# Shaping a nanobody against Helicobacter pylori SSB

The target is the SSB domain of the single-stranded DNA-binding protein from Helicobacter pylori, which coats exposed DNA during replication. The site combines a helix, a strand and their adjoining loops.

Target sequence: MFNKVIMVGRLTRNVELKYLPSGSAAATIGLATSRRFKKQDGTLGEEVCFIDARLFGRTAEIANQYLSKGSSVLIEGRLTYESWMDQTGKKNSRHTITADSLQFMD

Starting nanobody: QVQLQESGGGLVQAGGSLRLSCTTSGFTSILYAMSWFRQAPGEEREFVGRILLSNGSTRYADSVKGRFTISRDNAKNTFYLQMNSLKTEDTAVYYCAAPEKSNPYEYWGQGTQVTVSS

Co-folded model of the target and the binder:
Amino acid sequence: MFNKVIMVGRLTRNVELKYLPSGSAAATIGLATSRRFKKQDGTLGEEVCFIDARLFGRTAEIANQYLSKGSSVLIEGRLTYESWMDQTGKKNSRHTITADSLQFMD
Amino acid sequence: QVQLQESGGGLVQAGGSLRLSCTTSGFTSILYAMSWFRQAPGEEREFVGRILLSNGSTRYADSVKGRFTISRDNAKNTFYLQMNSLKTEDTAVYYCAAPEKSNPYEYWGQGTQVTVSS
Repeated sequence: MFNKVIMVGRLTRNVELKYLPSGSAAATIGLATSRRFKKQDGTLGEEVCFIDARLFGRTAEIANQYLSKGSSVLIEGRLTYESWMDQTGKKNSRHTITADSLQFMD
Repeated sequence: QVQLQESGGGLVQAGGSLRLSCTTSGFTSILYAMSWFRQAPGEEREFVGRILLSNGSTRYADSVKGRFTISRDNAKNTFYLQMNSLKTEDTAVYYCAAPEKSNPYEYWGQGTQVTVSS
């Protein structure tokens, strides 16, 4: 099986850091990436993709120390499906990126 | 490789000031930022502040904001932590650190002791 995501994006908010029961750090970063294209009428369009990424261990701590809203990063990881039951008993889901590596792009 | 060395630690009275230095050497173009951490005995290491090398942007922990300032001397590859209005709670070993831009490996100094007496 193969599942790989590579993305350059900017943080949409400051890093959210927490520590797992194991004592290991976990961080969530919100990312935005965009592409520009020409519409049928000749004007410029823009598509923006928003996705959260999960970082773990030392990478999570480094992200929290050095990144903030608007910072640019390259991440490599895998697409992860998350699901849960909310307070009303309704199933919810989203996709996130679980990052294997991070590079500062600024 | 990259090497970091702290200096300037010592004993100072509460309310006083002290300036720490971190001298960098080696292939420093691969670094993203310079930062200060501190560790008191029996406690976990605490972030103090950092400066980004690309644009000089700084950020500080709430515990030191307004009292500590990070700056750098471009000509000598040295950066500084100016500590004003020192408190006994600031007593710790202070470390400088620098992450690489890619696969952010961090380089660390050996630490310098700061002791704030009442």

None of these nanobodies has been made or tested, so every structure and binding effect is a prediction. Numbering runs sequentially along each chain and follows no antibody scheme. Each variant is compared with the parent sequence, the best design so far.

## Around the target helix

Q: Binder R50 rests on target Y66, and binder N103 forms a backbone hydrogen bond with target L102. Binder E106 makes a salt bridge to target R58 and contacts target I62 and Y66. What do R50L, N103K and E106Q do together?

A: The variant is predicted to bind worse. It has no reliable docked position, so its contacts are unknown. Losing the salt bridge may matter, but no single replacement can be blamed.

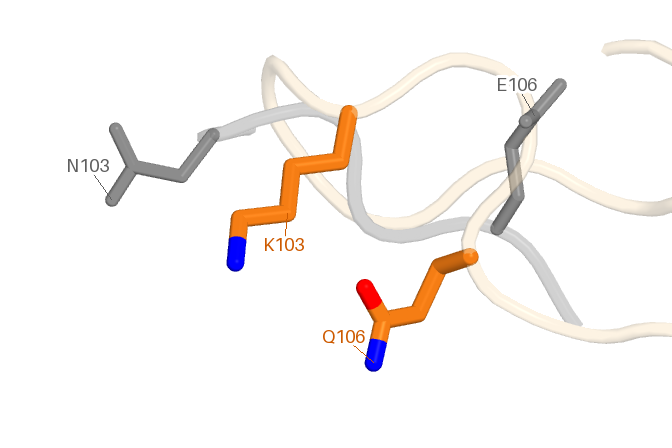
E106Q and N103K, with the old binder overlaid on the new pose (old side chains gray, new orange); target residues, blue in close-ups, are too distant to draw here. Dashes in these pictures mark polar contacts in a single prediction; the text follows the consensus of the predictions, so the two can differ.

Q: Binder S35, in CDR1, touches and hydrogen-bonds to target Y66. How does S35M fare?

A: Predicted binding is weaker, and the placement becomes uncertain. Methionine lacks the hydroxyl and may be too long for this spot.

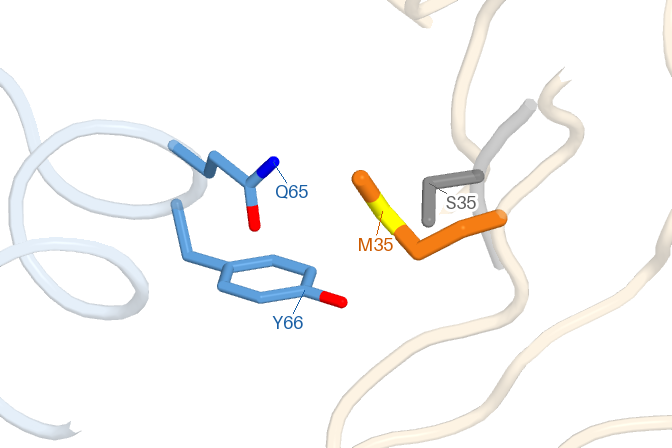
S35M with target Q65 and Y66.

## CDR3 and the target strand

Q: Binder P99 lies against target Y66, binder S102 against target Q103, and binder N103 bonds to the backbone of target L102. What about P99V, S102R and N103T?

A: This combination is expected to enhance affinity and becomes the parent sequence. Valine reaches both target Y66 and F104, and binder R59 gains packing on target Q65, while the new arginine and threonine only graze the strand. Better hydrophobic coverage is a plausible reason, though the replacements are not separated.

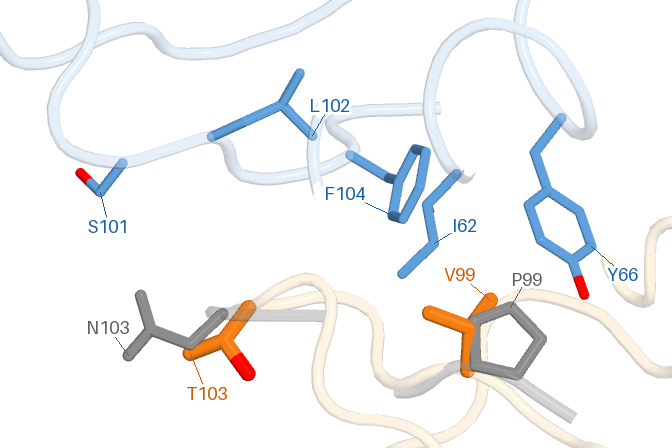
P99V and N103T with target I62, Y66, L102 and F104.

Q: Binder E100 only brushes target F104. What does the shorter acid of E100D do?

A: Predicted binding is about the same, so the parent sequence stays. Aspartate is equally peripheral. Small shifts may cancel: binder T103 gains a backbone bond to target L102, for example, while binder P104 leaves target I62.

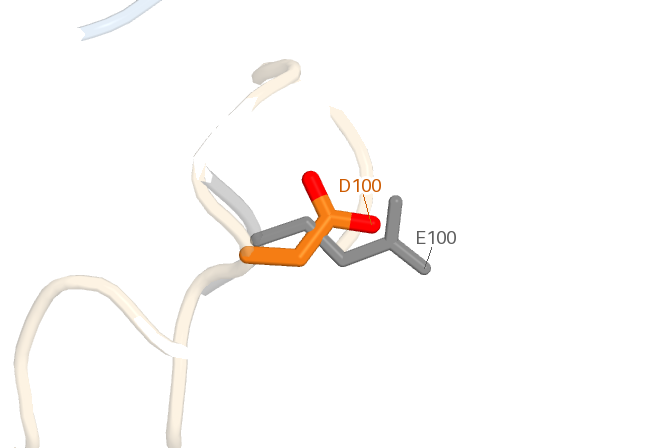
E100D, with no target residue near enough to draw.

Q: Binder V99 contacts the rings of target Y66 and F104. What happens with V99Y?

A: The variant is predicted to bind far worse, with no dependable binding mode. Tyrosine probably needs more room than the target's rings leave.

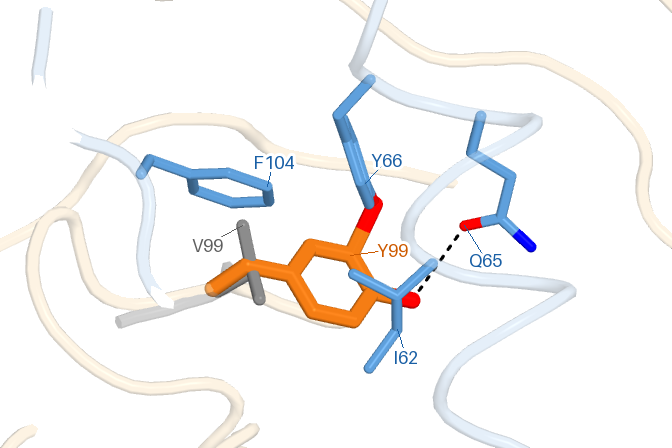
V99Y with target I62, Q65, Y66 and F104.

## The three CDRs at the helix and strand

Q: Binder A33 sits against target Y66, and binder P104 against target I62. What follows from A33G and P104T?

A: Predicted binding is far stronger, and both replacements carry forward. Threonine contacts target I62, L102 and F104, spanning helix and strand. Glycine hardly meets target Y66, but binder L52 now packs there and binder R50 bonds to its backbone. Binder V99 also reaches target I62. Removing a methyl group and a rigid proline may let the loops settle more snugly, though neither change can be credited alone.

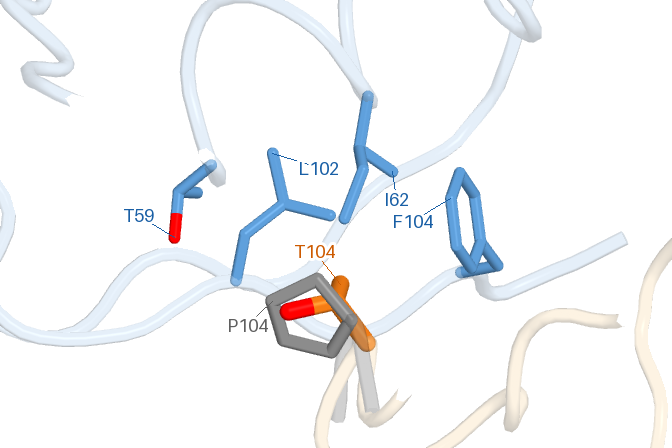
P104T with target T59, I62, L102 and F104.

Q: Binder M34, in CDR1, makes only glancing contact with target Y66. What is the effect of M34L?

A: Predicted affinity is essentially unchanged, and methionine stays. Leucine is just as marginal, which may explain the tolerance, even though binder R50 loses its bond to target Y66 and binder R45 nears the like-charged target R58.

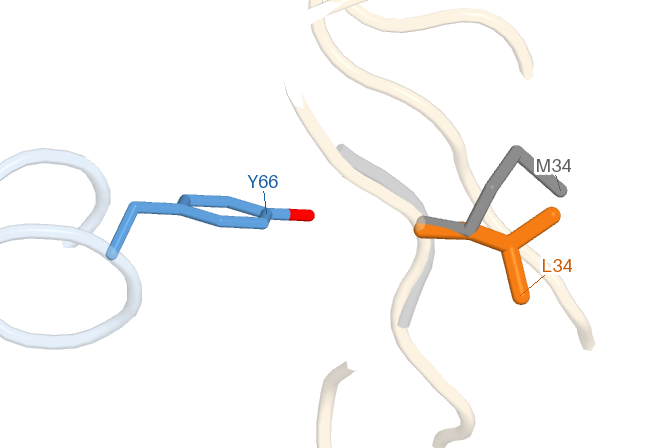
M34L with target Y66.

Q: Binder S54, in CDR2, scarcely reaches target D106. How does S54H compare?

A: It is predicted to bind slightly better and joins the parent sequence. Histidine lies against target D106, and that extra reach may outweigh the lost bond between binder R50 and the backbone of target Y66.

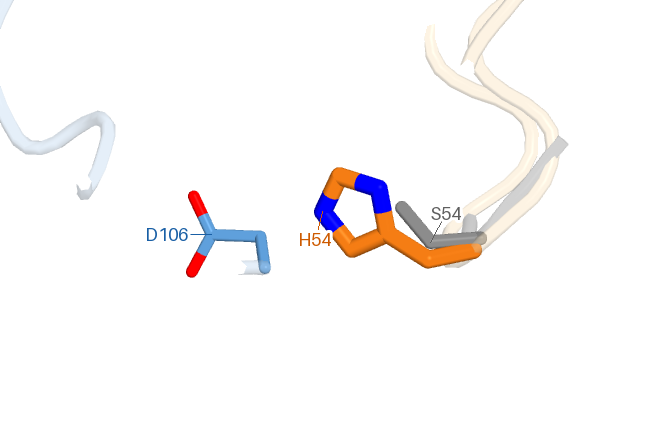
S54H with target D106.

Q: Binder H54 now touches target D106, while binder Y105 has no lasting target contact. What do H54S and Y105L do?

A: The pair is expected to reduce affinity. Neither new residue holds a contact, and binder L52 leaves target Y66. Giving up histidine probably contributes; the contacts do not explain any cost of Y105L.

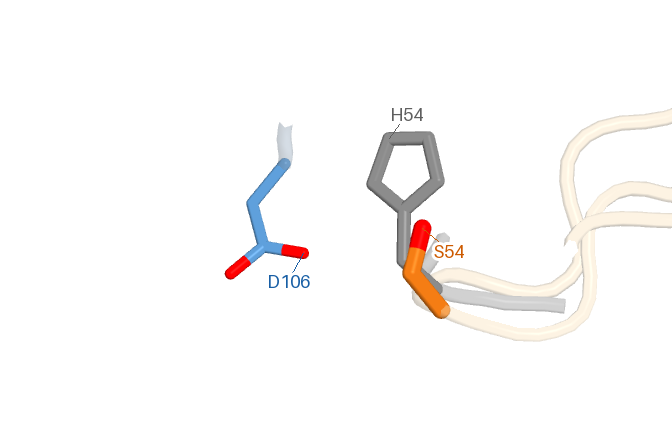
H54S with target D106.

## CDR3 near target F104

Q: Binder V99 touches target I62, Y66 and F104, binder R102 touches target Q103, and binder T104 touches target I62, L102 and F104. What comes of V99P, R102S and T104V?

A: Predicted binding is slightly weaker. Proline misses target I62, serine only skims the strand, and valine misses target L102. Thinner packing across these positions is the likely cause.

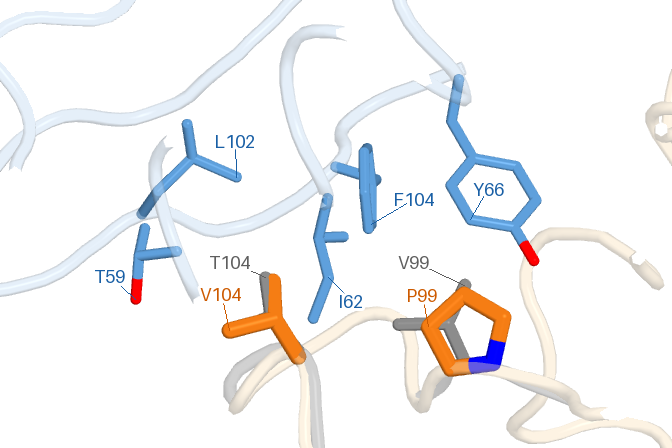
T104V and V99P with target T59, I62, Y66, L102 and F104.

Q: Binder K101 pairs with target F104 through a backbone hydrogen bond. What does K101F change?

A: This variant is predicted to bind worse. The bond survives and the new ring meets target F104, but binder Y32 loses target Y66. The added contact may come at the expense of CDR1's fit.

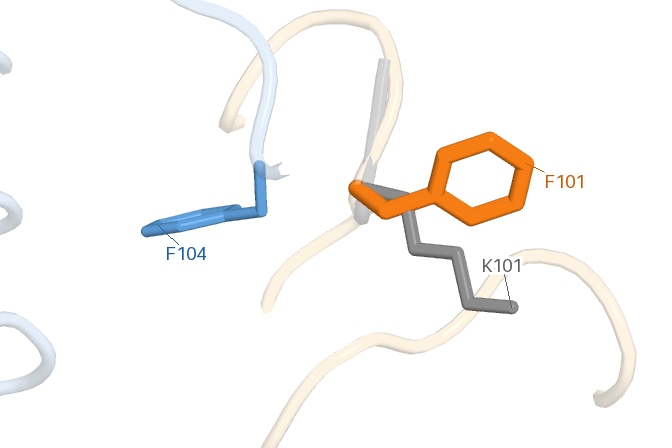
K101F with target F104.

## From target D106 back to the helix

Q: Binder M34 grazes target Y66, binder H54 meets target D106, and binder V99 spans target I62, Y66 and F104. What about M34I, H54L and V99L?

A: Expected affinity holds roughly level, and the parent sequence is kept. Each new residue retains its predecessor's partners, suggesting some latitude at these positions. Elsewhere, gains by binder R50 and R59 may offset packing lost by binder L52 and T104.

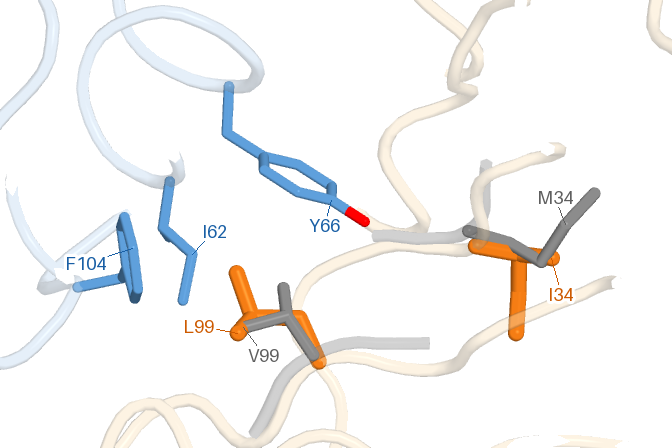
V99L and M34I with target I62, Y66 and F104.

Q: Binder S35 hydrogen-bonds to target Y66, and binder H54 rests on target D106. How do S35F and H54K fare?

A: Together they are expected to reduce affinity. Phenylalanine touches target Y66 without the hydrogen bond, and lysine touches target D106 without a salt bridge. The nanobody shifts: binder R59 gains bonds to target S68 and K69, but binder Y32 leaves target Y66, and binder F47 and R50 lose contacts with target Q65. Given S35M, bulk at binder position 35 is the likelier cause.

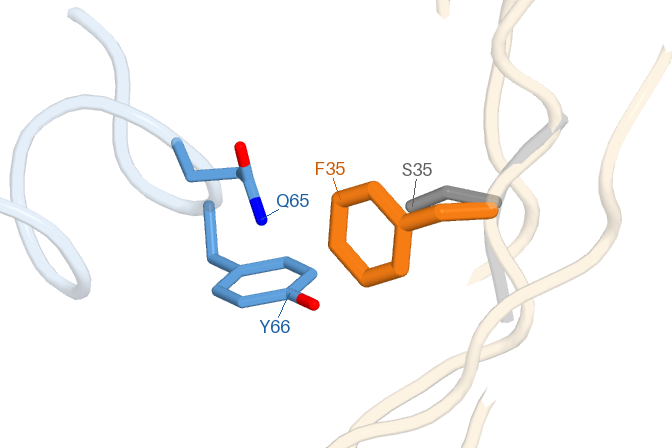
S35F with target Q65 and Y66, the old binder overlaid on the new pose.

Q: With binder H54 on target D106 and binder T104 on target I62, L102 and F104, what do H54Y and T104M bring?

A: Predicted binding is similar, so neither is adopted. Both keep the old partners, and methionine adds target T59, perhaps balanced by binder V99 losing target I62.

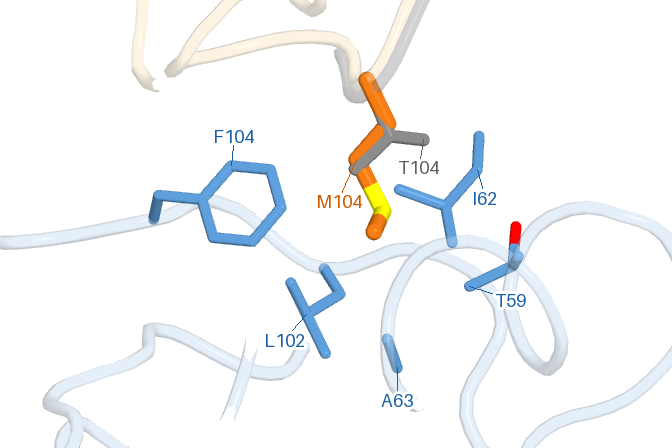
T104M with target T59, I62, A63, L102 and F104.

Q: Binder G33 just brushes target Y66, and binder T104 covers target I62, L102 and F104. Binder E106 pairs with target R58 and touches target I62. What results from G33W, T104L and E106M?

A: Predicted binding is far weaker, and no trustworthy arrangement emerges. Tryptophan may crowd target Y66, and methionine cannot form the salt bridge, but their separate effects are unknown.

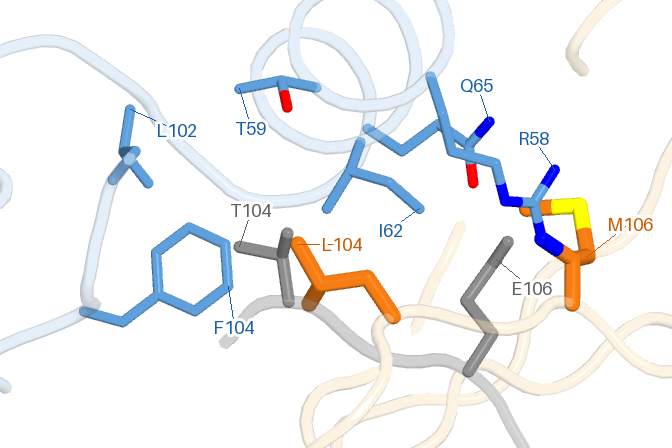
T104L and E106M with target R58, I62, L102 and F104.

## What this target wants

The best design carries A33G, S54H, P99V, S102R, N103T and P104T, and is predicted to bind far better than the start.

Its sequence: QVQLQESGGGLVQAGGSLRLSCTTSGFTSILYGMSWFRQAPGEEREFVGRILLHNGSTRYADSVKGRFTISRDNAKNTFYLQMNSLKTEDTAVYYCAAVEKRTTYEYWGQGTQVTVSS

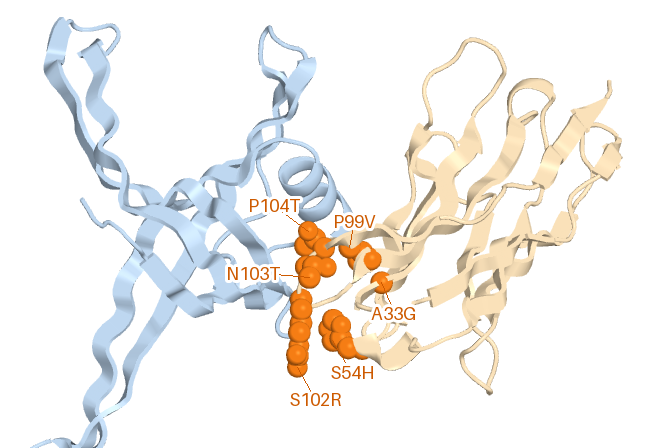
The whole final complex, with the target pale blue, the binder pale orange and side chains that differ from the start as orange spheres.

The predictions favor a close fit around target Y66, provided by binder Y32, S35, R50, L52 and V99. They prefer a small residue at binder position 33, a hydrogen-bonding serine at 35 and a modest aliphatic side chain, valine or leucine, at 99. At binder position 104, threonine covers the hydrophobic patch of target I62, L102 and F104, and methionine appears tolerated.

Around that core, the favored design keeps binder E106 paired with target R58, binder K101 bonded to the backbone of target F104, and binder R59 bonded to the backbone of target N64, Q65 and L67. The binder's framework F37 and F47 rest on target Q65, and a side chain at binder position 54 long enough to reach target D106 seems to add a little.

The predictions argue against bulk at binder position 35 and aromatic rings at 99 or 101. Tryptophan at 33 and loss of the acid at 106 also look risky, although both appear only alongside other replacements.